# An antibody Fv against an SMI1-KNR4 protein

A tyrosine on a strand of the target, shortly after a pair of histidines, lay among the heavy-chain loops of the starting antibody. The target was an SMI1-KNR4 cell-wall protein from Pontibacter lucknowensis, possibly a single domain of it. All structures and outcomes described here came from computation, and no affinity was measured.

Target sequence: MGLKCEGSTIESIEKEQNKRGIRLPKAYKDFLRVCGEGAAQLFCGDVIELRHLDYINDSGRETYEAAFGQKCPSNIFFILEHHGYSYCYFKLNDGDNPDLYLLVYGDEVTNELFGKIDHLLDYKIGLLKK

Starting Fv: VH: EVKLLESGPGLVQPSQTLSLTCTVSGFSLTRFGVSWVRQPPGKGLEWIAAIYRRGRKDYNSALKSRLSINRDTSKSQVFLKMNSLQTEDTAIYFCTRDGPGGIAYYWGPGTMVTVSS VL: DIQMTQSPPSLSASLGDKVTITCQASQDVFQYLAWYQQKPGKAPRQLIRYASKLDLGTPSRFSGSGSGRDFSFSISNVASEDIASYYCLQESGPPTFGAGTKLEIK

Predicted structure:
Amino acid sequence: MGLKCEGSTIESIEKEQNKRGIRLPKAYKDFLRVCGEGAAQLFCGDVIELRHLDYINDSGRETYEAAFGQKCPSNIFFILEHHGYSYCYFKLNDGDNPDLYLLVYGDEVTNELFGKIDHLLDYKIGLLKK
Amino acid sequence: EVKLLESGPGLVQPSQTLSLTCTVSGFSLTRFGVSWVRQPPGKGLEWIAAIYRRGRKDYNSALKSRLSINRDTSKSQVFLKMNSLQTEDTAIYFCTRDGPGGIAYYWGPGTMVTVSS
Amino acid sequence: DIQMTQSPPSLSASLGDKVTITCQASQDVFQYLAWYQQKPGKAPRQLIRYASKLDLGTPSRFSGSGSGRDFSFSISNVASEDIASYYCLQESGPPTFGAGTKLEIK
């Protein structure tokens, strides 16, 4: 690939899991071990780093509640944020490779199945090669 | 219907502080943010600042030391201040509504600011 | 800030031509690019978002393509109402415009 990524340590991922009392899916932990501290070329402009998960989830939960008028389910976990309008999330305890959803809070709110975590990575890589 | 309207002083002197107000209607500032864009006469567009729906702010890096953007969500107003004005700050100033996929489908009509002695 | 290099600075076309304008970003902006039209004396109008998605009311003869750092905007079957300046805008980081392209009809 030639992309420059900085991965999160196993210890930092376990710290986040313990802090939140959750178990993250294997596919997301694998992503974090490769790019959890940044992949500037791949995710420029998106907030995706492990160290920003508090921000990403606080922002995502507030936006979900604004969009749907109901409390955000506790099993929804946000992993990507762009300018307070676009978010990716998966459901906790939904297997080792859960579905990703794309929430867009615009004039029309959309909340659609995007794919899997590896599909997101392949999609972003495909944009760079074009 | 979404509307944005800029208001400002028109003519200001060098070294003074510019104060602009964008009054919005048809949407809440807690739902969509606002950007300021300027255009010097006969020249291109220059984005200068934004305040996003959740209150985060971005500034054009070349102007950042002179800029302040704020809002009053209850009055549906966004404020731009620019210190230490110079003649090259002469421009039409637009406010725009931000959103996913572009800073604006919606623009105000713009307000002319002339910086001259 | 991300620099956007837009080409050409001006363009002269005949009615019915296809014209193409390009923008190149100094770093990857992925799909976070929009195209604007500005007619003389008017505020800009967004034509395209997410590099290629036509906004509501944008005629189908307008198109956008590209991703990453290299983007193109095309008008097929150029009409007299297309006389305007055109700008790209990246929104990956803090927004920045390209310098613009002035389209004239000869």
């Amino acid at each position: 690939m030639g992309l420059k990524c900085e991965g999160s340590t196993i210890e930092s991922i376990e710290k986040e899991q313990n802090k939140r009392g959750i178990r993250l899916p294997k596919a997301y932990k694998d992503f974090l071990r490769v790019c959890g501290e940044g992949a500037a070329q791949l995710f420029c402009g998106d907030v995706i780093e492990l160290r920003h998960l508090d921000y990403i989830n606080d922002s995502g939960r507030e936006t979900y509640e604004a969009a749907f008028g109901q409390k955000c389910p506790s099993n929804i976990f946000f992993i990507l944020e762009h300018h307070g309008y676009s978010y990716c999330y998966f459901k906790l305890n939904d297997g080792d490779n859960p579905d990703l959803y794309l929430l867009v809070y615009g004039d029309e709110v959309t909340n659609e199945l995007f794919g899997k975590i590896d599909h997101l990575l392949d999609y972003k890589i495909g944009l760079l090669k074009k | 219907e979404v509307k944005l309207l800029e208001s400002g002083p028109g003519l200001v002197q060098p070294s003074q502080t510019l104060s602009l107000t964008c009054t919005v209607s048809g949407f809440s500032l807690t739902r969509f943010g606002v950007s300021w864009v300027r255009q010097p006469p006969g020249k291109g567009l220059e984005w200068i600042a934004a305040i996003y729906r959740r209150g985060r702010k971005d500034y054009n890096s070349a102007l950042k030391s002179r800029l302040s953007i704020n809002r009053d969500t209850s009055k549906s107003q966004v404020f731009l201040k620019m210190n230490s004005l110079q003649t090259e700050d002469t421009a039409i100033y637009f406010c725009t509504r931000d959103g996913p996929g572009g800073i604006a489908y919606y623009w105000g009509p713009g307000t002319m600011v002339t910086v001259s002695s | 800030d991300i620099q956007m290099t837009q080409s050409p600075p001006s363009l002269s076309a005949s009615l019915g031509d296809k014209v193409t304008i390009t923008c190149q970003a100094s770093q990857d902006v992925f799909q976070y690019l929009a195209w604007y039209q500005q007619k003389p004396g008017k505020a800009p109008r967004q034509l395209i978002r997410y590099a290629s998605k036509l906004d509501l009311g944008t005629p189908s003869r307008f198109s956008g393509s590209g991703s990453g750092r290299d983007f193109s905007f095309s008008i097929s079957n150029v009409a007299s109402e297309d006389i305007a300046s055109y700008y790209c805008l990246q929104e990956s980081g803090p927004p920045t415009f390209g310098a613009g392209t002035k389209l004239e009809i000869k």

Binder residues are marked HC (heavy chain) or LC (light chain) and numbered sequentially along each chain, without an antibody numbering scheme. Unmarked residues, such as that tyrosine, Y85, belong to the target. Each design carried one mutation on top of the current lead, the best design up to that point.

## CDR-L3 and CDR-H2 around the histidine pair

The first design changed E to S at LC position 91 in CDR-L3, where the glutamate had hydrogen-bonded to H82 through its backbone. It came out ahead in the prediction and became the current lead. The serine only grazed H82 and H83, and LC F30 lost contact with F43. With no new bond to explain the gain, shedding bulk or charge may have helped.

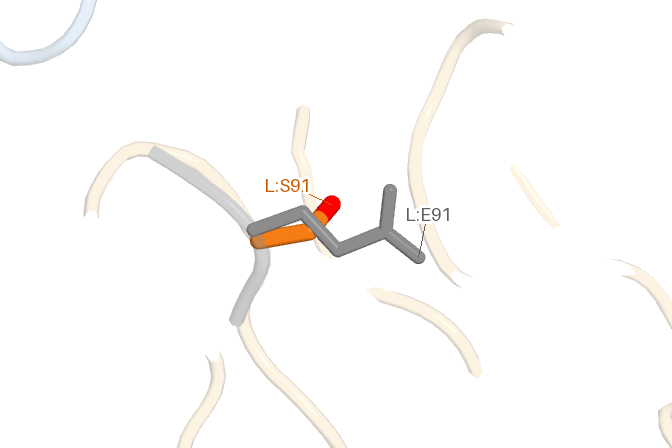
E to S at LC position 91, with no target residue near enough to draw; close-ups show the old side chain in gray, the new in orange and target residues in blue. These views use one predicted model apiece and draw its polar contacts as dashes; the description keeps to bonds found in a majority of the models.

Next came R to H at HC position 53 in CDR-H2. The arginine had formed a salt bridge with E62, hydrogen-bonded to T63 and the G84 backbone, and lain against G84, Y85 and Y105. This design was expected to be a weaker binder. Histidine kept G84 and Y85 but lost E62, T63 and Y105, probably for want of reach and charge. New contacts elsewhere, including a bond from HC Y52 to H83, did not compensate.

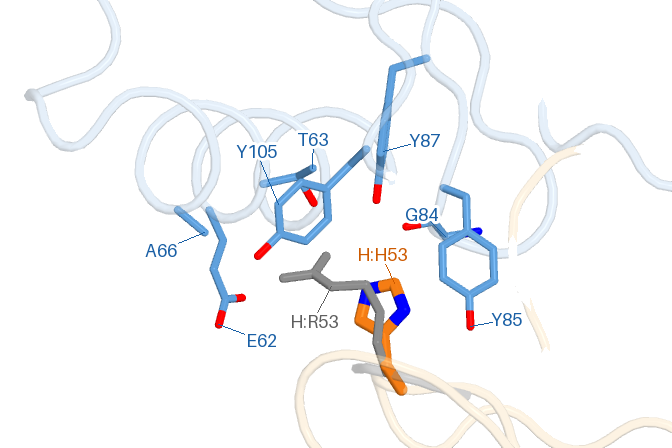
R to H at HC position 53, with E62, T63, G84, Y85 and Y105 among the target residues.

The neighboring tyrosine, which rested against H83, was changed from Y to S at HC position 52. The prediction was about level, and the current lead stayed. Serine made no lasting contact and HC R53 lost its salt bridge, while HC R31, HC F32 and LC S91 gained contacts. The ring appeared dispensable, perhaps because other residues adjusted.

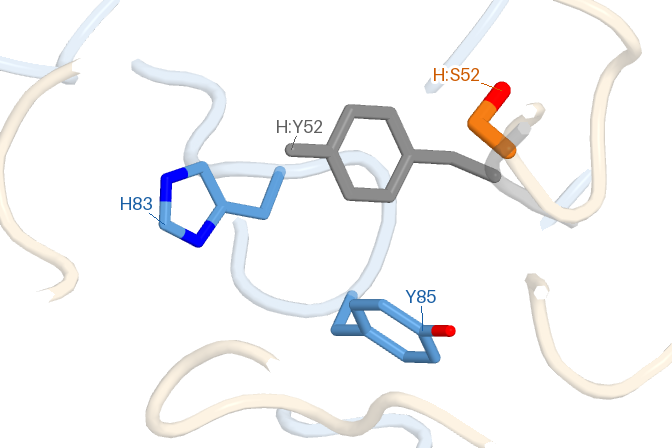
Y to S at HC position 52, beside H83 and Y85.

Another design changed R to Q at HC position 53, again replacing the arginine that spanned E62, T63, G84, Y85 and Y105. By the model, it was less likely to bind. Like histidine, glutamine held only G84 and Y85, although HC R54 picked up a bond to T63. Both results suggested that polarity could not stand in for a long, positive side chain.

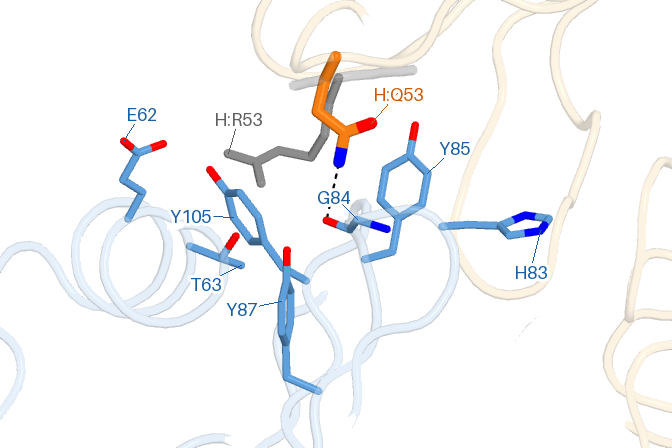
R to Q at HC position 53, shown with E62, T63, G84, Y85 and Y105.

## CDR-H3 and CDR-H1 beside Y85

In CDR-H3, the mutation P to V at HC position 100 replaced a proline nestled against Y85, V104 and G106. The design fell far behind in the prediction. No reliable binding arrangement emerged, so its contacts could not be read. Valine is similar in size but does not tie down the backbone, which suggested that proline helped shape the loop.

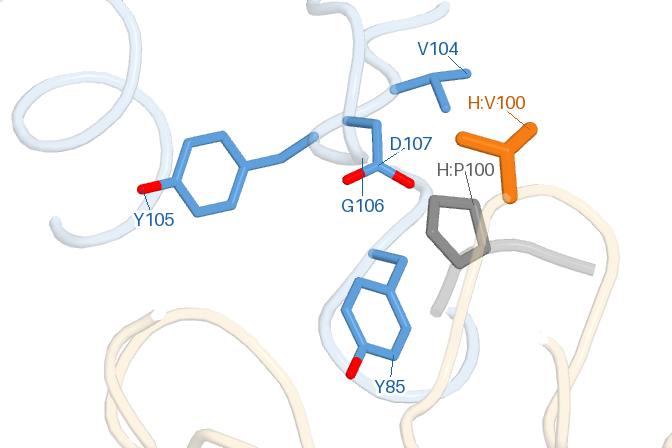
P to V at HC position 100, near Y85, V104 and G106.

In CDR-H1, R to L at HC position 31 replaced an arginine that lay along Y105 and hydrogen-bonded to it and to the G106 backbone. A weaker binder was predicted. Leucine still touched Y105 but made neither bond, and HC R53 lost its salt bridge with E62. The position probably needed a polar group.

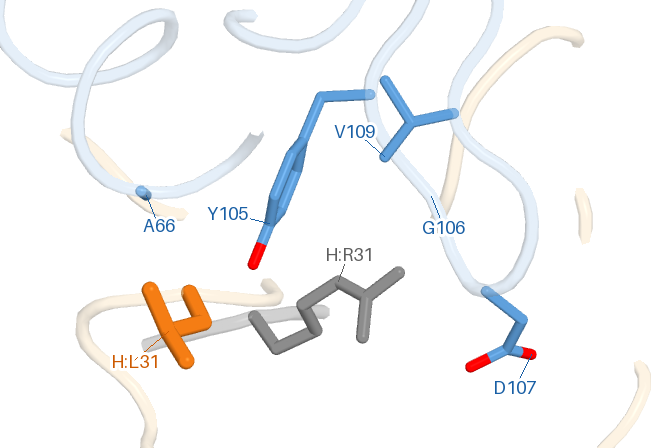
R to L at HC position 31, with Y105, G106 and D107.

The same loop was then changed from G to N at HC position 33, where glycine had offered only a backbone hydrogen bond to Y85. This design was more likely to bind, by the model, and took over as the current lead. Asparagine preserved that bond, leaned on Y85 and hydrogen-bonded to the H83 backbone. A small amide seemed to fill unused space while finding a polar partner. Nearby contacts shifted too, with HC F32 meeting Y85 and HC R53 leaving it.

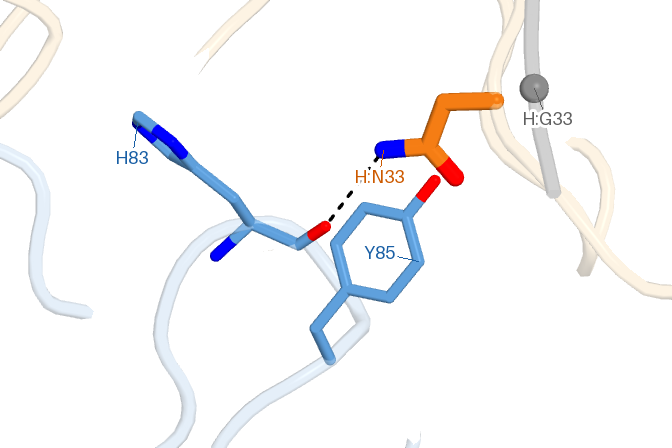
G to N at HC position 33, next to H83 and Y85.

The proline against Y85, V104 and G106 was next changed from P to F at HC position 100. The resulting design was expected to be a much weaker binder. As with valine, the model could not place the antibody with confidence. Neither hydrophobic replacement served, pointing to proline's particular shape or rigidity, and the large ring may also have crowded the site.

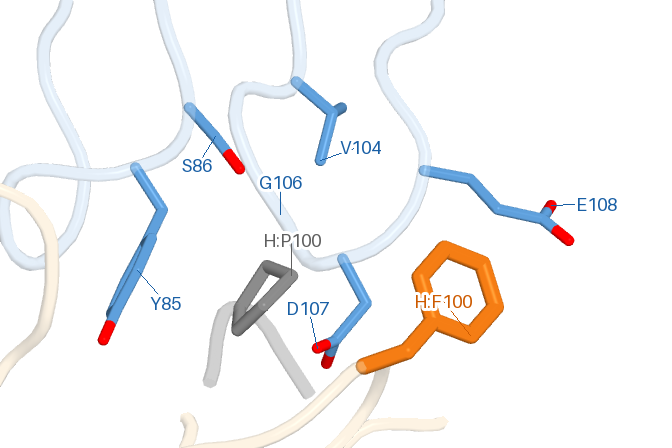
F for P at HC position 100, overlaid on the earlier design's pose near Y85, V104 and G106.

## The light-chain loops

In CDR-L1, F to L at LC position 30 replaced a ring that then lay against K124 and L127 on a target helix. The prediction hardly moved, and the mutation was not kept. Leucine merely brushed K124, suggesting that the ring's contacts contributed little in this particular lead.

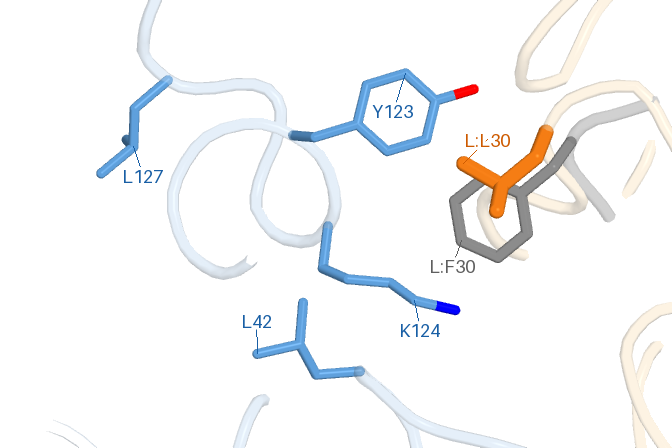
F to L at LC position 30, with L42, Y123, K124 and L127.

In CDR-L3 came S to T at LC position 92, whose backbone at this stage hydrogen-bonded to H82. The design was expected to be a stronger binder and became the current lead. Threonine gave up that bond and settled against C44, while LC F30 regained L42 and HC Y52 lost G84. The added methyl group plausibly improved the fit against this target loop.

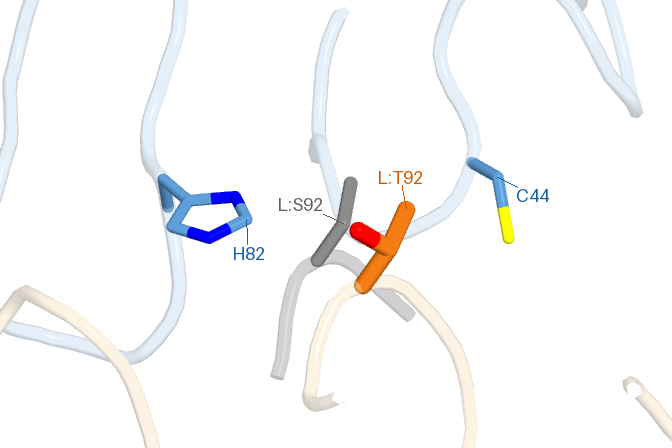
S to T at LC position 92, beside C44 and H82.

One residue earlier, S to F at LC position 91 replaced the serine that just skimmed H83. By the model, this design was far less likely to bind. Yet the phenylalanine backbone bonded to H83, and new hydrogen bonds appeared from HC Y52, HC R56 and LC T92. These contacts did not explain the drop. Since serine had also beaten glutamate, the position may have had little room for a large side chain.

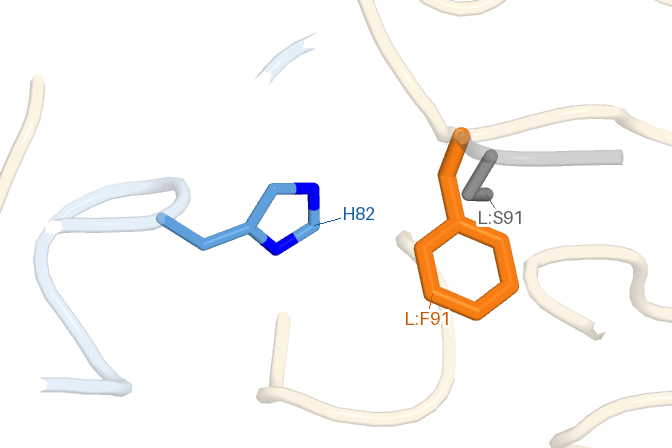
S to F at LC position 91, shown with H82.

## CDR-H1 and CDR-L1 on either side of the site

The mutation F to W at HC position 32 enlarged a ring that contacted Y85, G106 and D107. It came out behind in the prediction. Tryptophan touched the same residues, so the contacts offered no explanation, though its greater bulk may have fitted less comfortably.

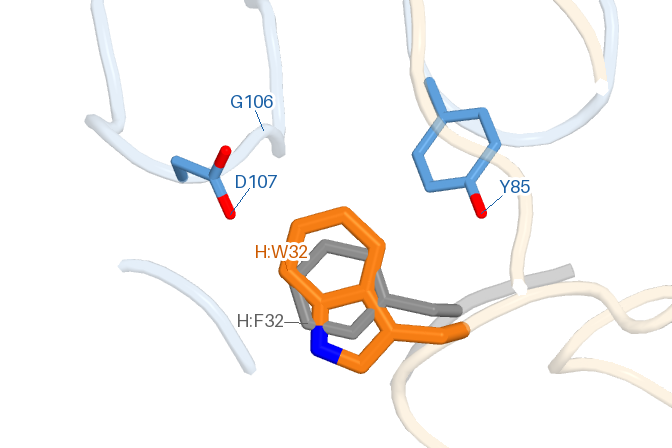
F to W at HC position 32, among Y85, G106 and D107.

Across the interface, Y to V at LC position 32 removed a ring that rested on H82. This design was predicted to bind more weakly. Valine had no persistent contact with the target, and LC Q27 lost Q41. The short, branched side chain probably could not reach the histidine.

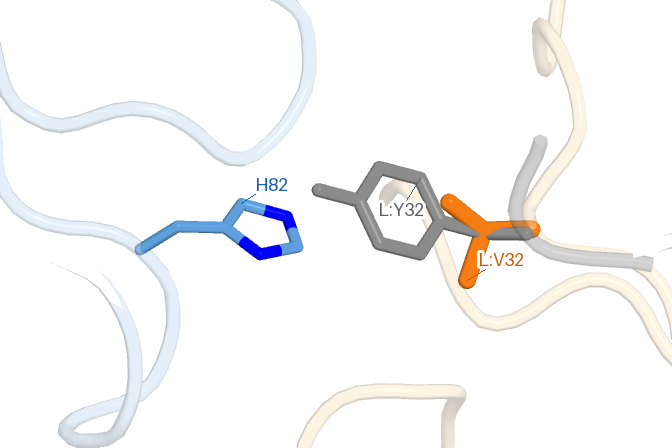
Y to V at LC position 32, near H82.

The ring against Y85, G106 and D107 was then changed from F to H at HC position 32. The design was about as likely to bind as the current lead, which was retained. Histidine exchanged that packing for a hydrogen bond to Y85, apparently an even trade.

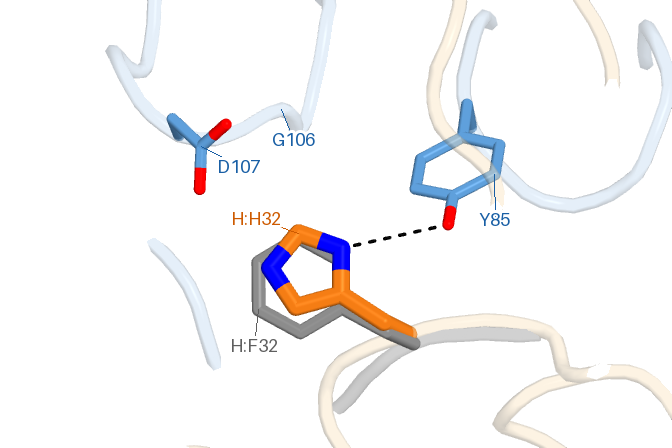
F to H at HC position 32, with Y85, G106 and D107.

The mutation F to M at LC position 30 replaced a ring that by now touched L42, K124, L127 and L128. The design came out behind in the prediction. Methionine kept only L128. Leucine had also lost contacts, without penalty, but in an earlier lead where the ring touched less. That difference, or methionine's flexibility, might account for the contrast.

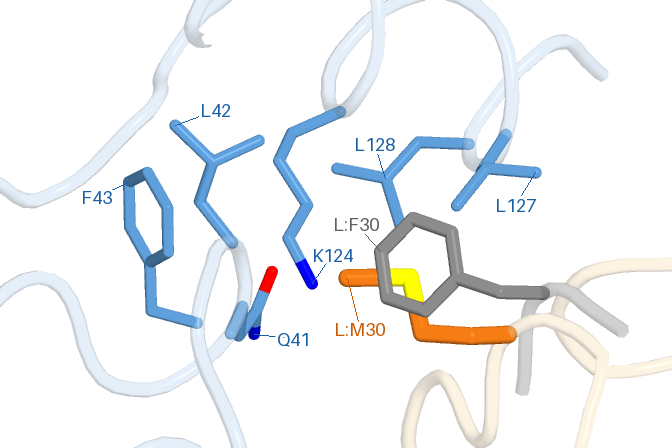
F to M at LC position 30, facing L42, K124, L127 and L128.

A charge reversal followed, R to D at HC position 31. The arginine had lain against Y105 and bonded to it, as well as to the backbones of Y105 and G106. Predicted binding was essentially unchanged, and the current lead stood. Aspartate lost the backbone bonds but kept the packing and the other hydrogen bond to Y105. Set beside leucine, this implied that hydrogen bonding mattered more than positive charge.

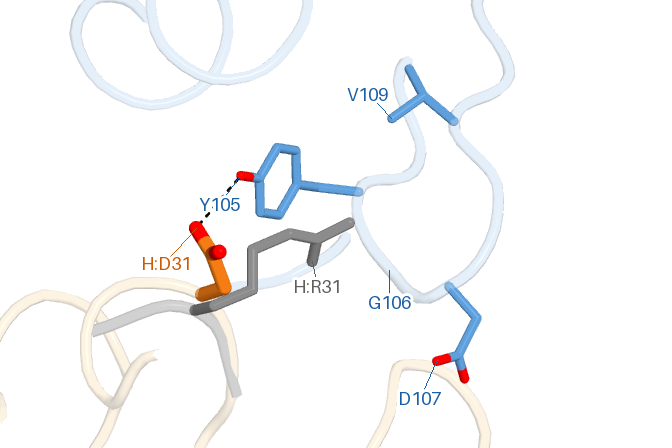
R to D at HC position 31, beside Y105, G106 and D107.

The phenylalanine contacting Y85, G106 and D107 was also changed from F to N at HC position 32. This design drew roughly level in the prediction and was not adopted. Like histidine, asparagine hydrogen-bonded to Y85, while HC R31 lost a bond to Y105 and LC F30 lost K124. An aromatic ring thus seemed optional here.

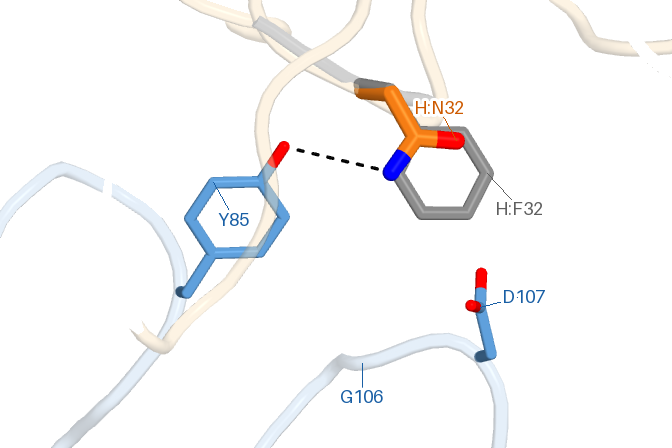
F to N at HC position 32, shown with Y85, G106 and D107.

## The interface as a whole

The best design combined E to S at LC position 91, G to N at HC position 33 and S to T at LC position 92. It came out far ahead of the starting Fv in the prediction, with a confidently modelled interface.

Final Fv: VH: EVKLLESGPGLVQPSQTLSLTCTVSGFSLTRFNVSWVRQPPGKGLEWIAAIYRRGRKDYNSALKSRLSINRDTSKSQVFLKMNSLQTEDTAIYFCTRDGPGGIAYYWGPGTMVTVSS VL: DIQMTQSPPSLSASLGDKVTITCQASQDVFQYLAWYQQKPGKAPRQLIRYASKLDLGTPSRFSGSGSGRDFSFSISNVASEDIASYYCLQSTGPPTFGAGTKLEIK

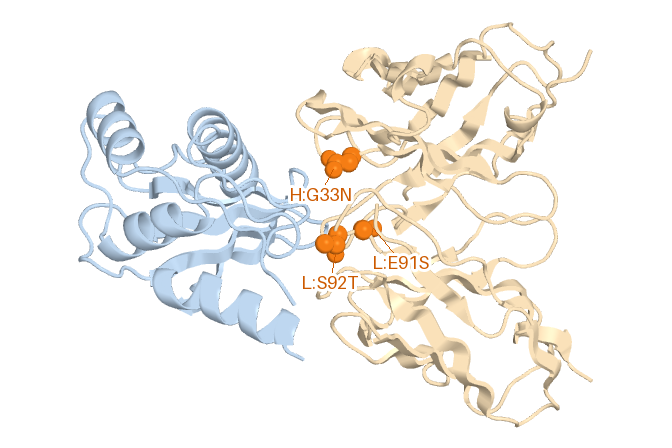
The final complex, with the target in pale blue, the binder in pale orange and side chains that differ from the start as orange spheres.

The predictions favored a close fit around Y85 and the V104 to G106 stretch, with proline at HC 100, asparagine at HC 33 reaching the H83 backbone, and arginine at HC 53 extending to T63 and Y105. HC 31 suited a hydrogen-bonding side chain of either charge. HC 32 accepted phenylalanine or a smaller polar partner for Y85, and HC 52 tolerated serine. HC R54, HC R56 and HC R97 formed modelled salt bridges with E62, E81 and D107, respectively, but were never varied.

On the light chain, the predictions favored a small residue at LC 91, threonine against C44 at LC 92, tyrosine against H82 at LC 32, and phenylalanine at LC 30 for the patch around L42 and L127, where leucine was tolerated in an earlier lead. They argued most strongly against replacing HC P100 or putting a bulky ring at LC 91. They also disfavored shorter, neutral residues at HC 53, leucine at HC 31, tryptophan at HC 32, valine at LC 32 and methionine at LC 30.